Student: How does a nanobody hold on to a surface where oily side chains and bare glycines lie among charged groups? The target is a putative 8.9 kDa secreted protein from Ixodes ticks.

Target sequence: MPSPVGVLYAAAVVVAFCHISDGSISRVAVPVKNGKCAYDGHLLSHNYALDRQSPCEKVICDTKQRVVYIGLCSPVANPENCEIRTREERYPYCCPQPYCGKP

Starting nanobody: EVQLLESGGGLVQPGGSLRLSCAASGRTISGYLLAWFRQAPGKERELVSEIKRGGSTNYADSVKGRFTISRDNSKNTLYLQMNSLKPEDTAVYYCNALRFRGGLFTSYWGQGTLVTVSS

This is the structural model for those sequences.
């Protein structure tokens, strides 16, 4: 099982260096029904974290402010121009990731 | 940790103006989604305006054209300019800072400043 370990994977570490830790974020005003946030067909209890696959996002209900907080996948740093792949999984595993297989 | 302190509230006549400030300490606010919320007596809290890291803004329909959100990163301060004030704008106004990092939301709130619009 060959491991593609090398200088190119050090460049992938450089990706983390580029301040991508600031996640994309959204906040949406929502109706609150019977103490639950009504968001995109879901009824969410206060502080319940919903990890979705489609769209790939984390959603948290705040009934006191009548909003949901939506955390999106981080921007993908791809300096080696690798193939971007997604997985059929819930957030965060559905987030796009570079796949830099062996040449 | 971020600490937020609102100021600039007070009593103003209809048609008047006020400028709210939210001074942040502990950390710079440059990486946060910043917002003003308000809560009128007997009513639910509502989002008034927000300003994203990149400078784009959003406003509740009830305040569009009258309120302007801005930030001054050099002073670590968020502002809300409120013009053409109406009695319906009477509320406690709260500053909020929100970040999503490493799969976690972090939210900080100020204590609030009272705005009363009355003759």
């Amino acid at each position: 099982m060959p491991s593609p370990v090398g200088v190119l994977y050090a460049a992938a570490v450089v990706v983390a260096f580029c301040h991508i830790s600031d996640g994309s974020i959204s906040r949406v005003a929502v109706p609150v029904k019977n103490g639950k946030c009504a968001y995109d067909g879901h009824l969410l209890s206060h502080n319940y974290a919903l990890d979705r696959q489609s769209p790939c996002e984390k959603v948290i209900c705040d009934t006191k402010q009548r909003v949901v907080y939506i955390g999106l996948c981080s921007p993908v740093a791809n300096p080696e121009n690798c193939e971007i792949r997604t997985r059929e999984e819930r957030y965060p595993y559905c987030c796009p990731q570079p796949y830099c297989g062996k040449p | 940790e971020v600490q937020l302190l609102e100021s600039g509230g007070g009593l103003v006549q209809p048609g008047g103006s006020l400028r709210l400030s939210c001074a942040a300490s502990g950390r710079t606010i440059s990486g946060y989604l910043l917002a003003w919320f308000r809560q009128a007596p007997g009513k639910e809290r509502e989002l008034v305006s927000e300003i994203k890291r990149g400078g784009s803004t959003n406003y509740a329909d009830s305040v569009k054209g009258r309120f302007t959100i801005s930030r001054d990163n050099s002073k670590n301060t968020l502002y809300l300019q409120m013009n053409s004030l109406k009695p319906e704008d009477t509320a406690v106004y709260y500053c909020n800072a929100l970040r999503f990092r490493g799969g976690l939301f972090t939210s900080y709130w100020g204590q609030g400043t009272l705005v009363t619009v009355s003759s």

Tutor: It has to cover the nonpolar patches while leaving the charges with partners or water. At the start, binder F100 and F105 in CDR3 lie against the strands around target I25, K58 and G71. Binder E44, E50 and R53 form salt bridges with target R66, R27 and D22, respectively. Numbering is sequential along each chain, not by an antibody scheme. All structures and binding effects here are computed, not measured.

Student: What does F100W do in CDR3?

Tutor: Predicted affinity decreases. Binder F100 rests on target G23, I25, K58, G71 and Y91, with a backbone-to-backbone hydrogen bond to G23. Tryptophan yields no reliable pose, so I can only infer that its larger ring fits poorly. We keep the starting design.

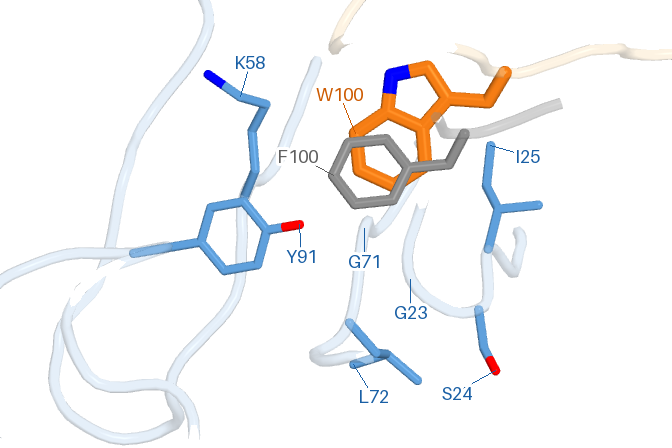
F100W near target G23, I25, K58, G71 and Y91, with the old side chain gray, the new one orange and target residues blue. The close-ups each come from a single predicted structure, whose polar contacts are dashed; the discussion ignores those that don't recur across predictions.

Student: And G103K, in the same loop?

Tutor: The predicted effect is negative, so glycine stays. Binder G103 only grazes target K58 and Y91, and the variant's placement is uncertain. Lysine might crowd the loop or repel K58.

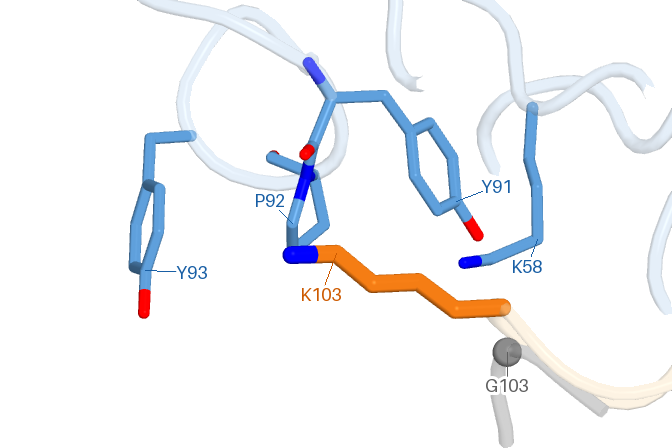
G103K, laid onto the earlier design's pose, near target K58, Y91, P92 and Y93.

Student: What about F105H?

Tutor: It is a much poorer predicted binder and is dropped. Binder F105 covers target I25, K58, I60, Y69, I70 and G71. With histidine there is no dependable pose; a smaller, polar ring probably suits this largely nonpolar patch badly.

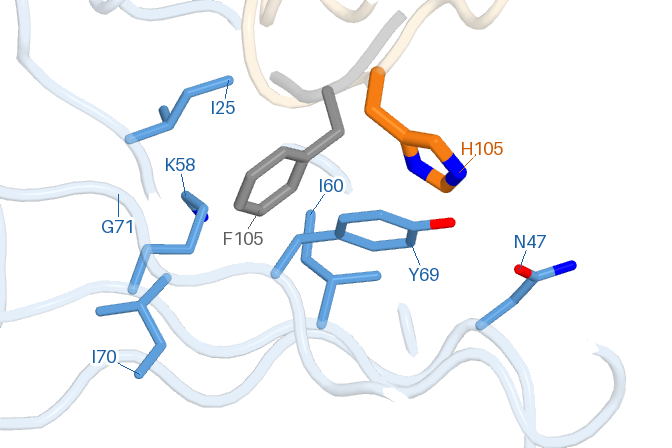
F105H with target I25, K58, I60, Y69, I70 and G71.

Student: How does L98A fare, also in CDR3?

Tutor: Predicted affinity increases, making this the best design so far. Leucine touches target I25 and Y69, while alanine reaches only Y69. Elsewhere, binder G102 gains a backbone hydrogen bond with the backbone of target S21. Removing bulk may let the loop settle differently.

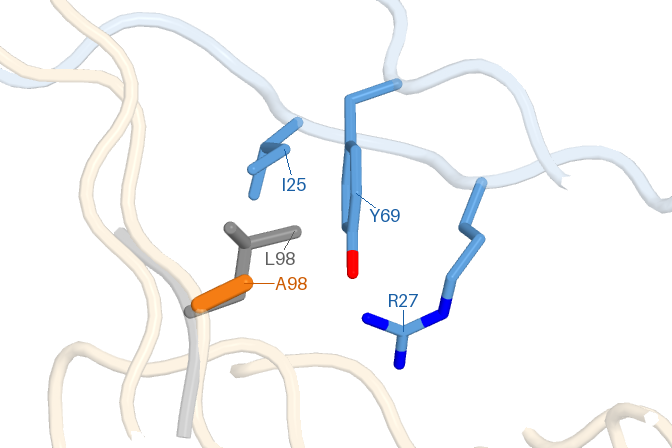
L98A with target I25, R27 and Y69.

Student: With A98 in place, what does F100Q do?

Tutor: The predicted effect is strongly negative, and F100 stays. Glutamine gives no trustworthy pose. Its flexible, polar side chain is presumably a poor substitute for a flat ring against target I25, G71 and Y91.

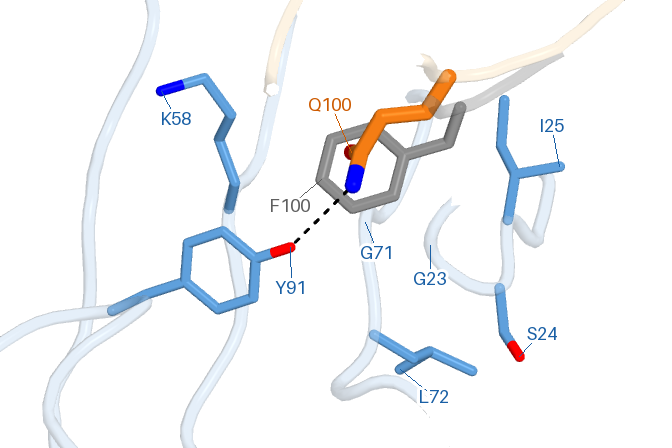
F100Q with target G23, I25, K58, G71 and Y91.

Student: What happens with K52Y in CDR2?

Tutor: It is a better predicted binder and joins L98A in the best design so far. Lysine hardly reaches target S26, whereas tyrosine packs against it and hydrogen-bonds to the backbone of target R27. That grip on the strand seems to outweigh losing the bond between binder G102 and target S21.

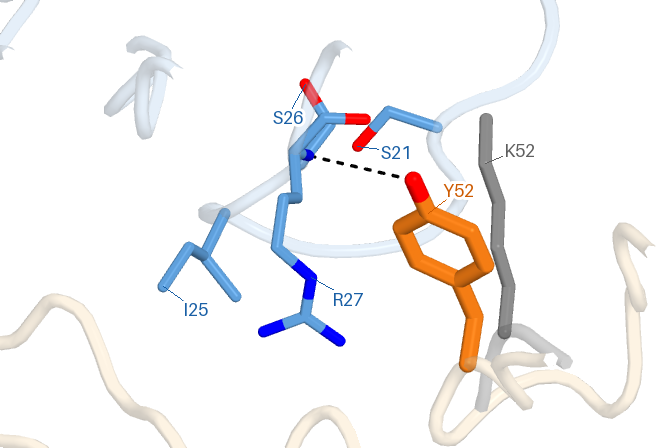
K52Y with target S21, I25, S26 and R27.

Student: And L33Y in CDR1?

Tutor: Predicted affinity decreases sharply, so leucine stays. Binder L33 lies along target I25, S26 and R27. Tyrosine packs on S24 and I25 instead, and its backbone hydrogen-bonds to R27. Binder R45 and S107 gain hydrogen bonds to target Q65 and Y69, but binder F37 loses its packing on Q65 and Y52 its packing on S26. The bulkier ring may shift the whole interface, at a cost the new bonds do not repay.

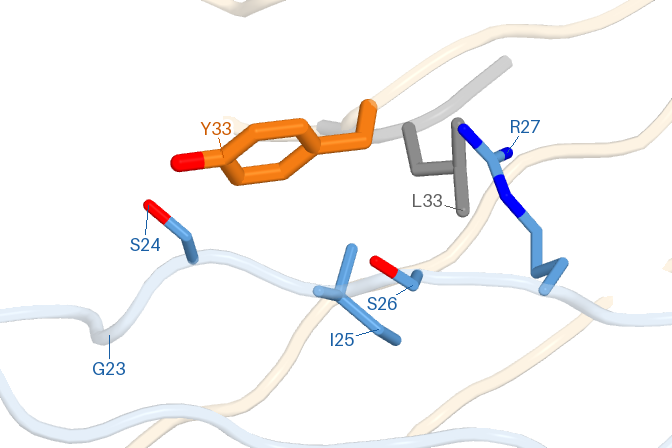
L33Y with target S24, I25, S26 and R27.

Student: What does the hydroxyl added by F100Y do?

Tutor: It makes a far poorer predicted binder, and is discarded. Phenylalanine sits against target I25, K58, G71 and Y91, but tyrosine leaves the pose unresolved. Perhaps the ring's tip has neither room nor a partner for a hydroxyl.

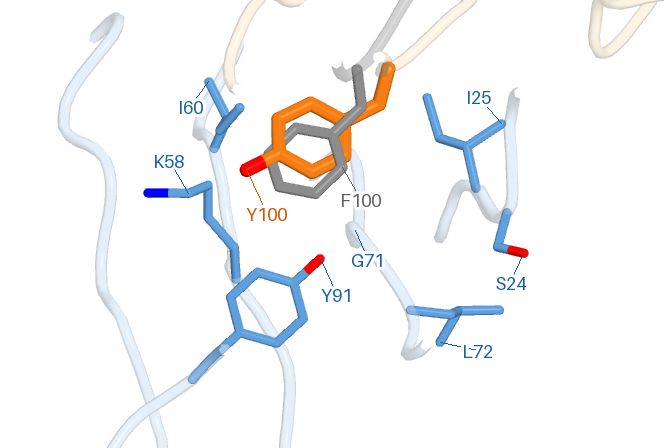
F100Y with target I25, K58, G71 and Y91.

Student: What about R99V and S107F together, in CDR3?

Tutor: Predicted affinity increases greatly, and both edits enter the best design so far. Binder position 99 only brushes target I25, as arginine or valine. At 107, serine scarcely meets target Y69, while phenylalanine packs against it. Aromatic packing is a plausible contributor, as is shedding a positive charge near a rather basic surface, but this step cannot separate the two edits.

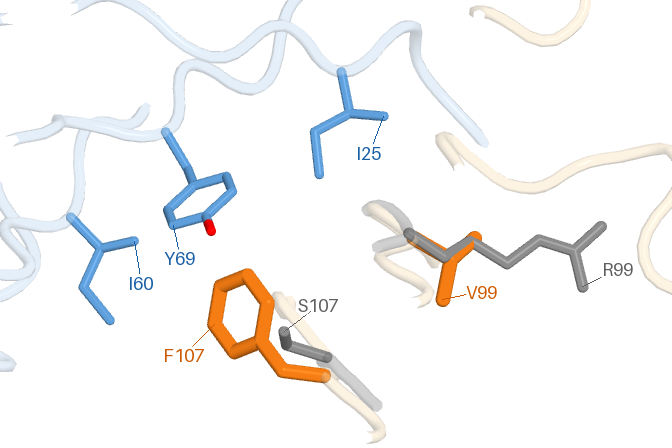
R99V and S107F with target I25, I60 and Y69.

Student: How does G31T in CDR1 compare with that design?

Tutor: Predicted affinity is about the same, so the edit is not kept. Glycine has no lasting target contact, while threonine touches and hydrogen-bonds to target D22. That bond may simply replace one with water.

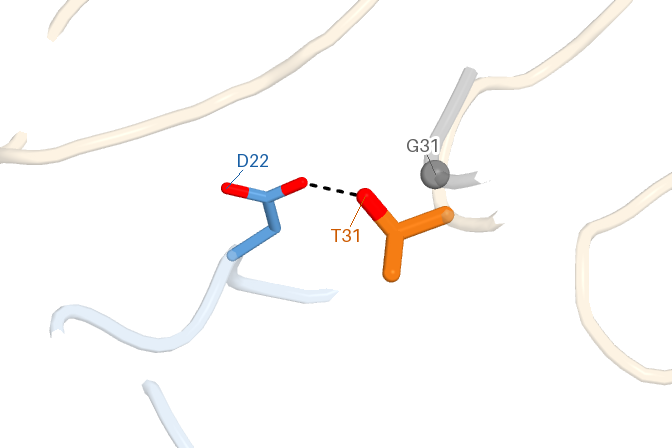
G31T with target D22.

Student: And L34W in CDR1 combined with F105L in CDR3?

Tutor: The predicted effect is strongly negative, and neither is carried forward. Binder L34 makes only glancing contact with target R27, while F105 covers the patch around target I60 and Y69. The variant has no reliable pose. Leucine may cover that patch less fully, or tryptophan may disturb the nanobody's own packing; either edit could be responsible.

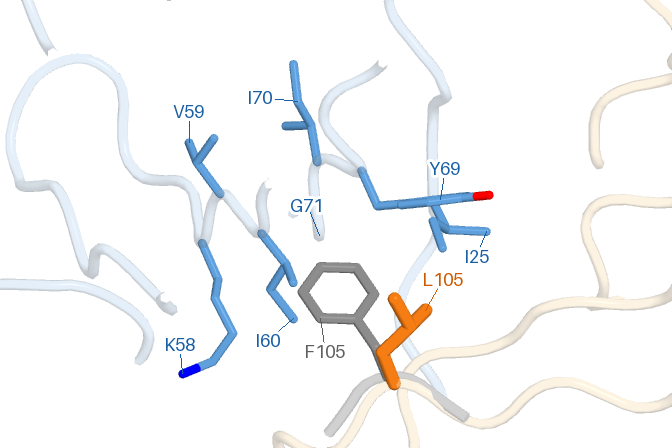
F105L with target I25, K58, I60, Y69, I70 and G71.

Student: What does R101Y do in CDR3?

Tutor: The predicted effect is roughly neutral, and arginine stays. Binder R101 packs against target D22 and forms a salt bridge with it. Tyrosine keeps only the packing, which suggests that this charge pair adds little.

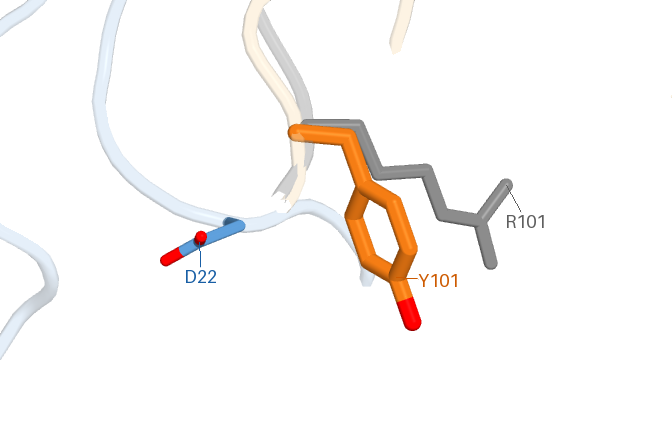
R101Y with target D22.

Student: What about Y52L in CDR2?

Tutor: Predicted affinity decreases, so tyrosine remains. Leucine makes no steady contact, giving up both the packing on target S26 and the hydrogen bond to target R27's backbone. Taken with the original lysine, this suggests that the ring's reach and its hydroxyl matter more than greasiness alone.

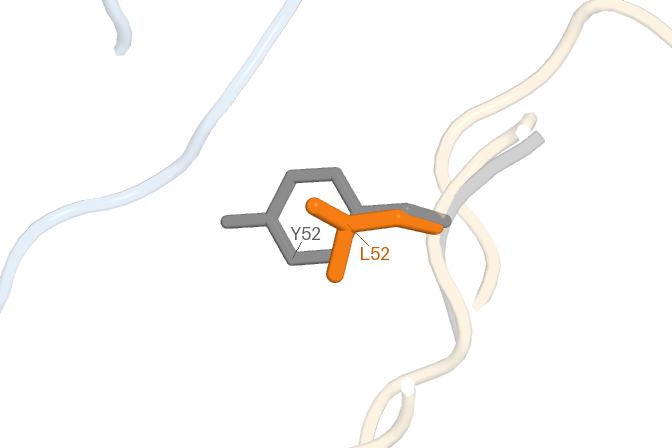
Y52L, with the old binder laid onto the new pose and no target residue close enough to be drawn.

Student: And G103Y in CDR3?

Tutor: This is a poorer predicted binder and is set aside. Where glycine skims target K58 and Y91, tyrosine packs on Y91 and P92, while binder L33 loses contact with target S26. Since lysine also lowers predicted affinity here, the loop may need glycine's small size or flexibility.

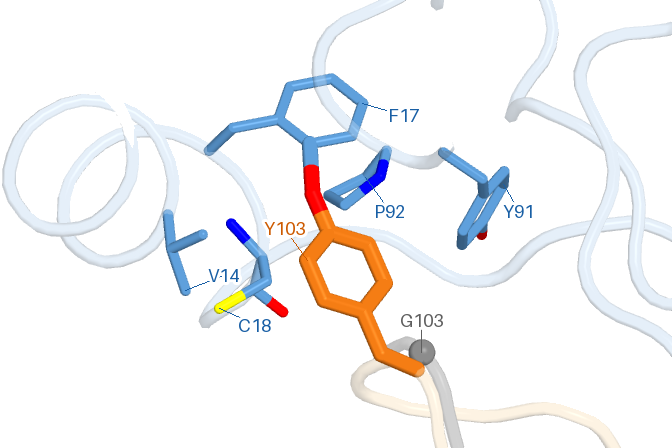
G103Y with target V14, F17, C18, Y91 and P92.

Student: What happens with F100D?

Tutor: Predicted affinity decreases steeply, and the edit is dropped. No dependable pose emerges. Aspartate could in principle pair with target K58, but it is short and charged, and probably cannot replace the ring's packing on target I25, G71 and Y91.

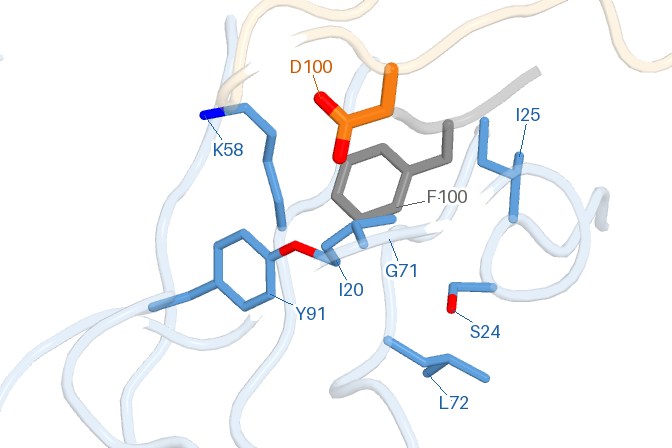
F100D with target I25, K58, G71 and Y91.

Student: How does F100W fare in the best design so far?

Tutor: The predicted effect is strongly negative, so F100 stays. This time there is a pose. Tryptophan keeps phenylalanine's packing partners, adds target S24 and hydrogen-bonds to the backbone of target L72, while binder A98 picks up contact with target Y69. However, the backbone bond to target G23 disappears. The larger ring may displace the loop, though the contacts alone do not explain so large a drop.

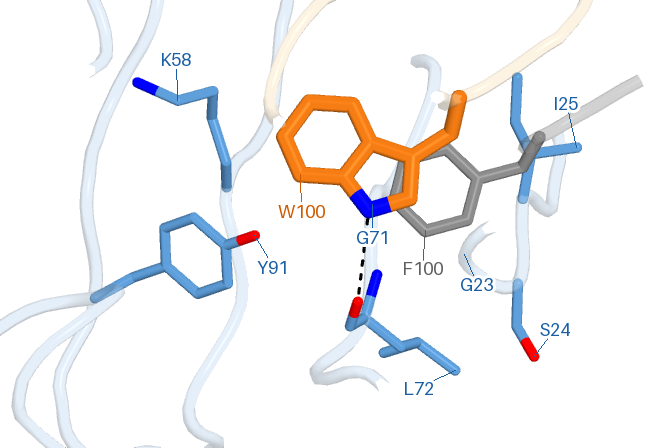
F100W with target G23, S24, I25, K58, G71, L72 and Y91.

Student: Which design comes out best overall?

Tutor: The one carrying K52Y, L98A, R99V and S107F. It is a far better predicted binder than the start, and its interface is modelled with confidence.

Final nanobody: EVQLLESGGGLVQPGGSLRLSCAASGRTISGYLLAWFRQAPGKERELVSEIYRGGSTNYADSVKGRFTISRDNSKNTLYLQMNSLKPEDTAVYYCNAAVFRGGLFTFYWGQGTLVTVSS

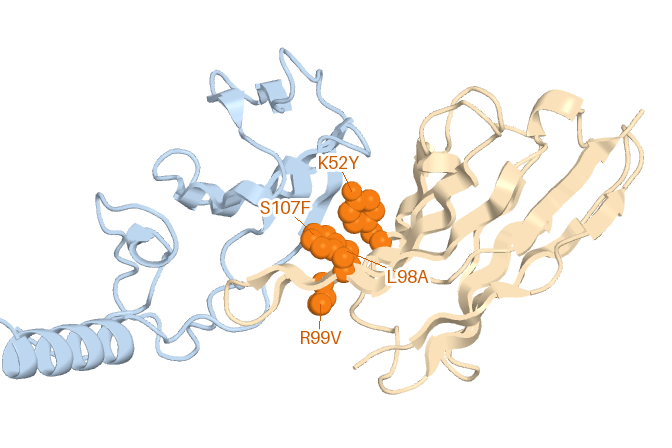
The final complex, with the target pale blue, the binder pale orange and side chains that differ from the start as orange spheres.

Student: So what does this target want from a binder?

Tutor: The predictions favor phenylalanine at binder positions 100 and 105, covering the surface around target I25, K58 and G71. Along the strand from target I25 to R27, they favor leucine at binder 33 and a hydrogen-bonding tyrosine at 52. They also favor small alanine at 98, glycine at 103 and, as a pair, valine at 99 with phenylalanine at 107, whose ring meets target Y69.

Binder E50 and N96 hold target R27, binder E44 pairs with target R66, and binder F37, R45 and W109 pack on target Q65, though no step edits these. Adding a hydrogen bond to target D22 or removing a salt bridge there makes little predicted difference. The predictions argue against larger, polar or charged replacements at binder 100, histidine at 105, and added bulk at 33 or 103, even where it brings new contacts.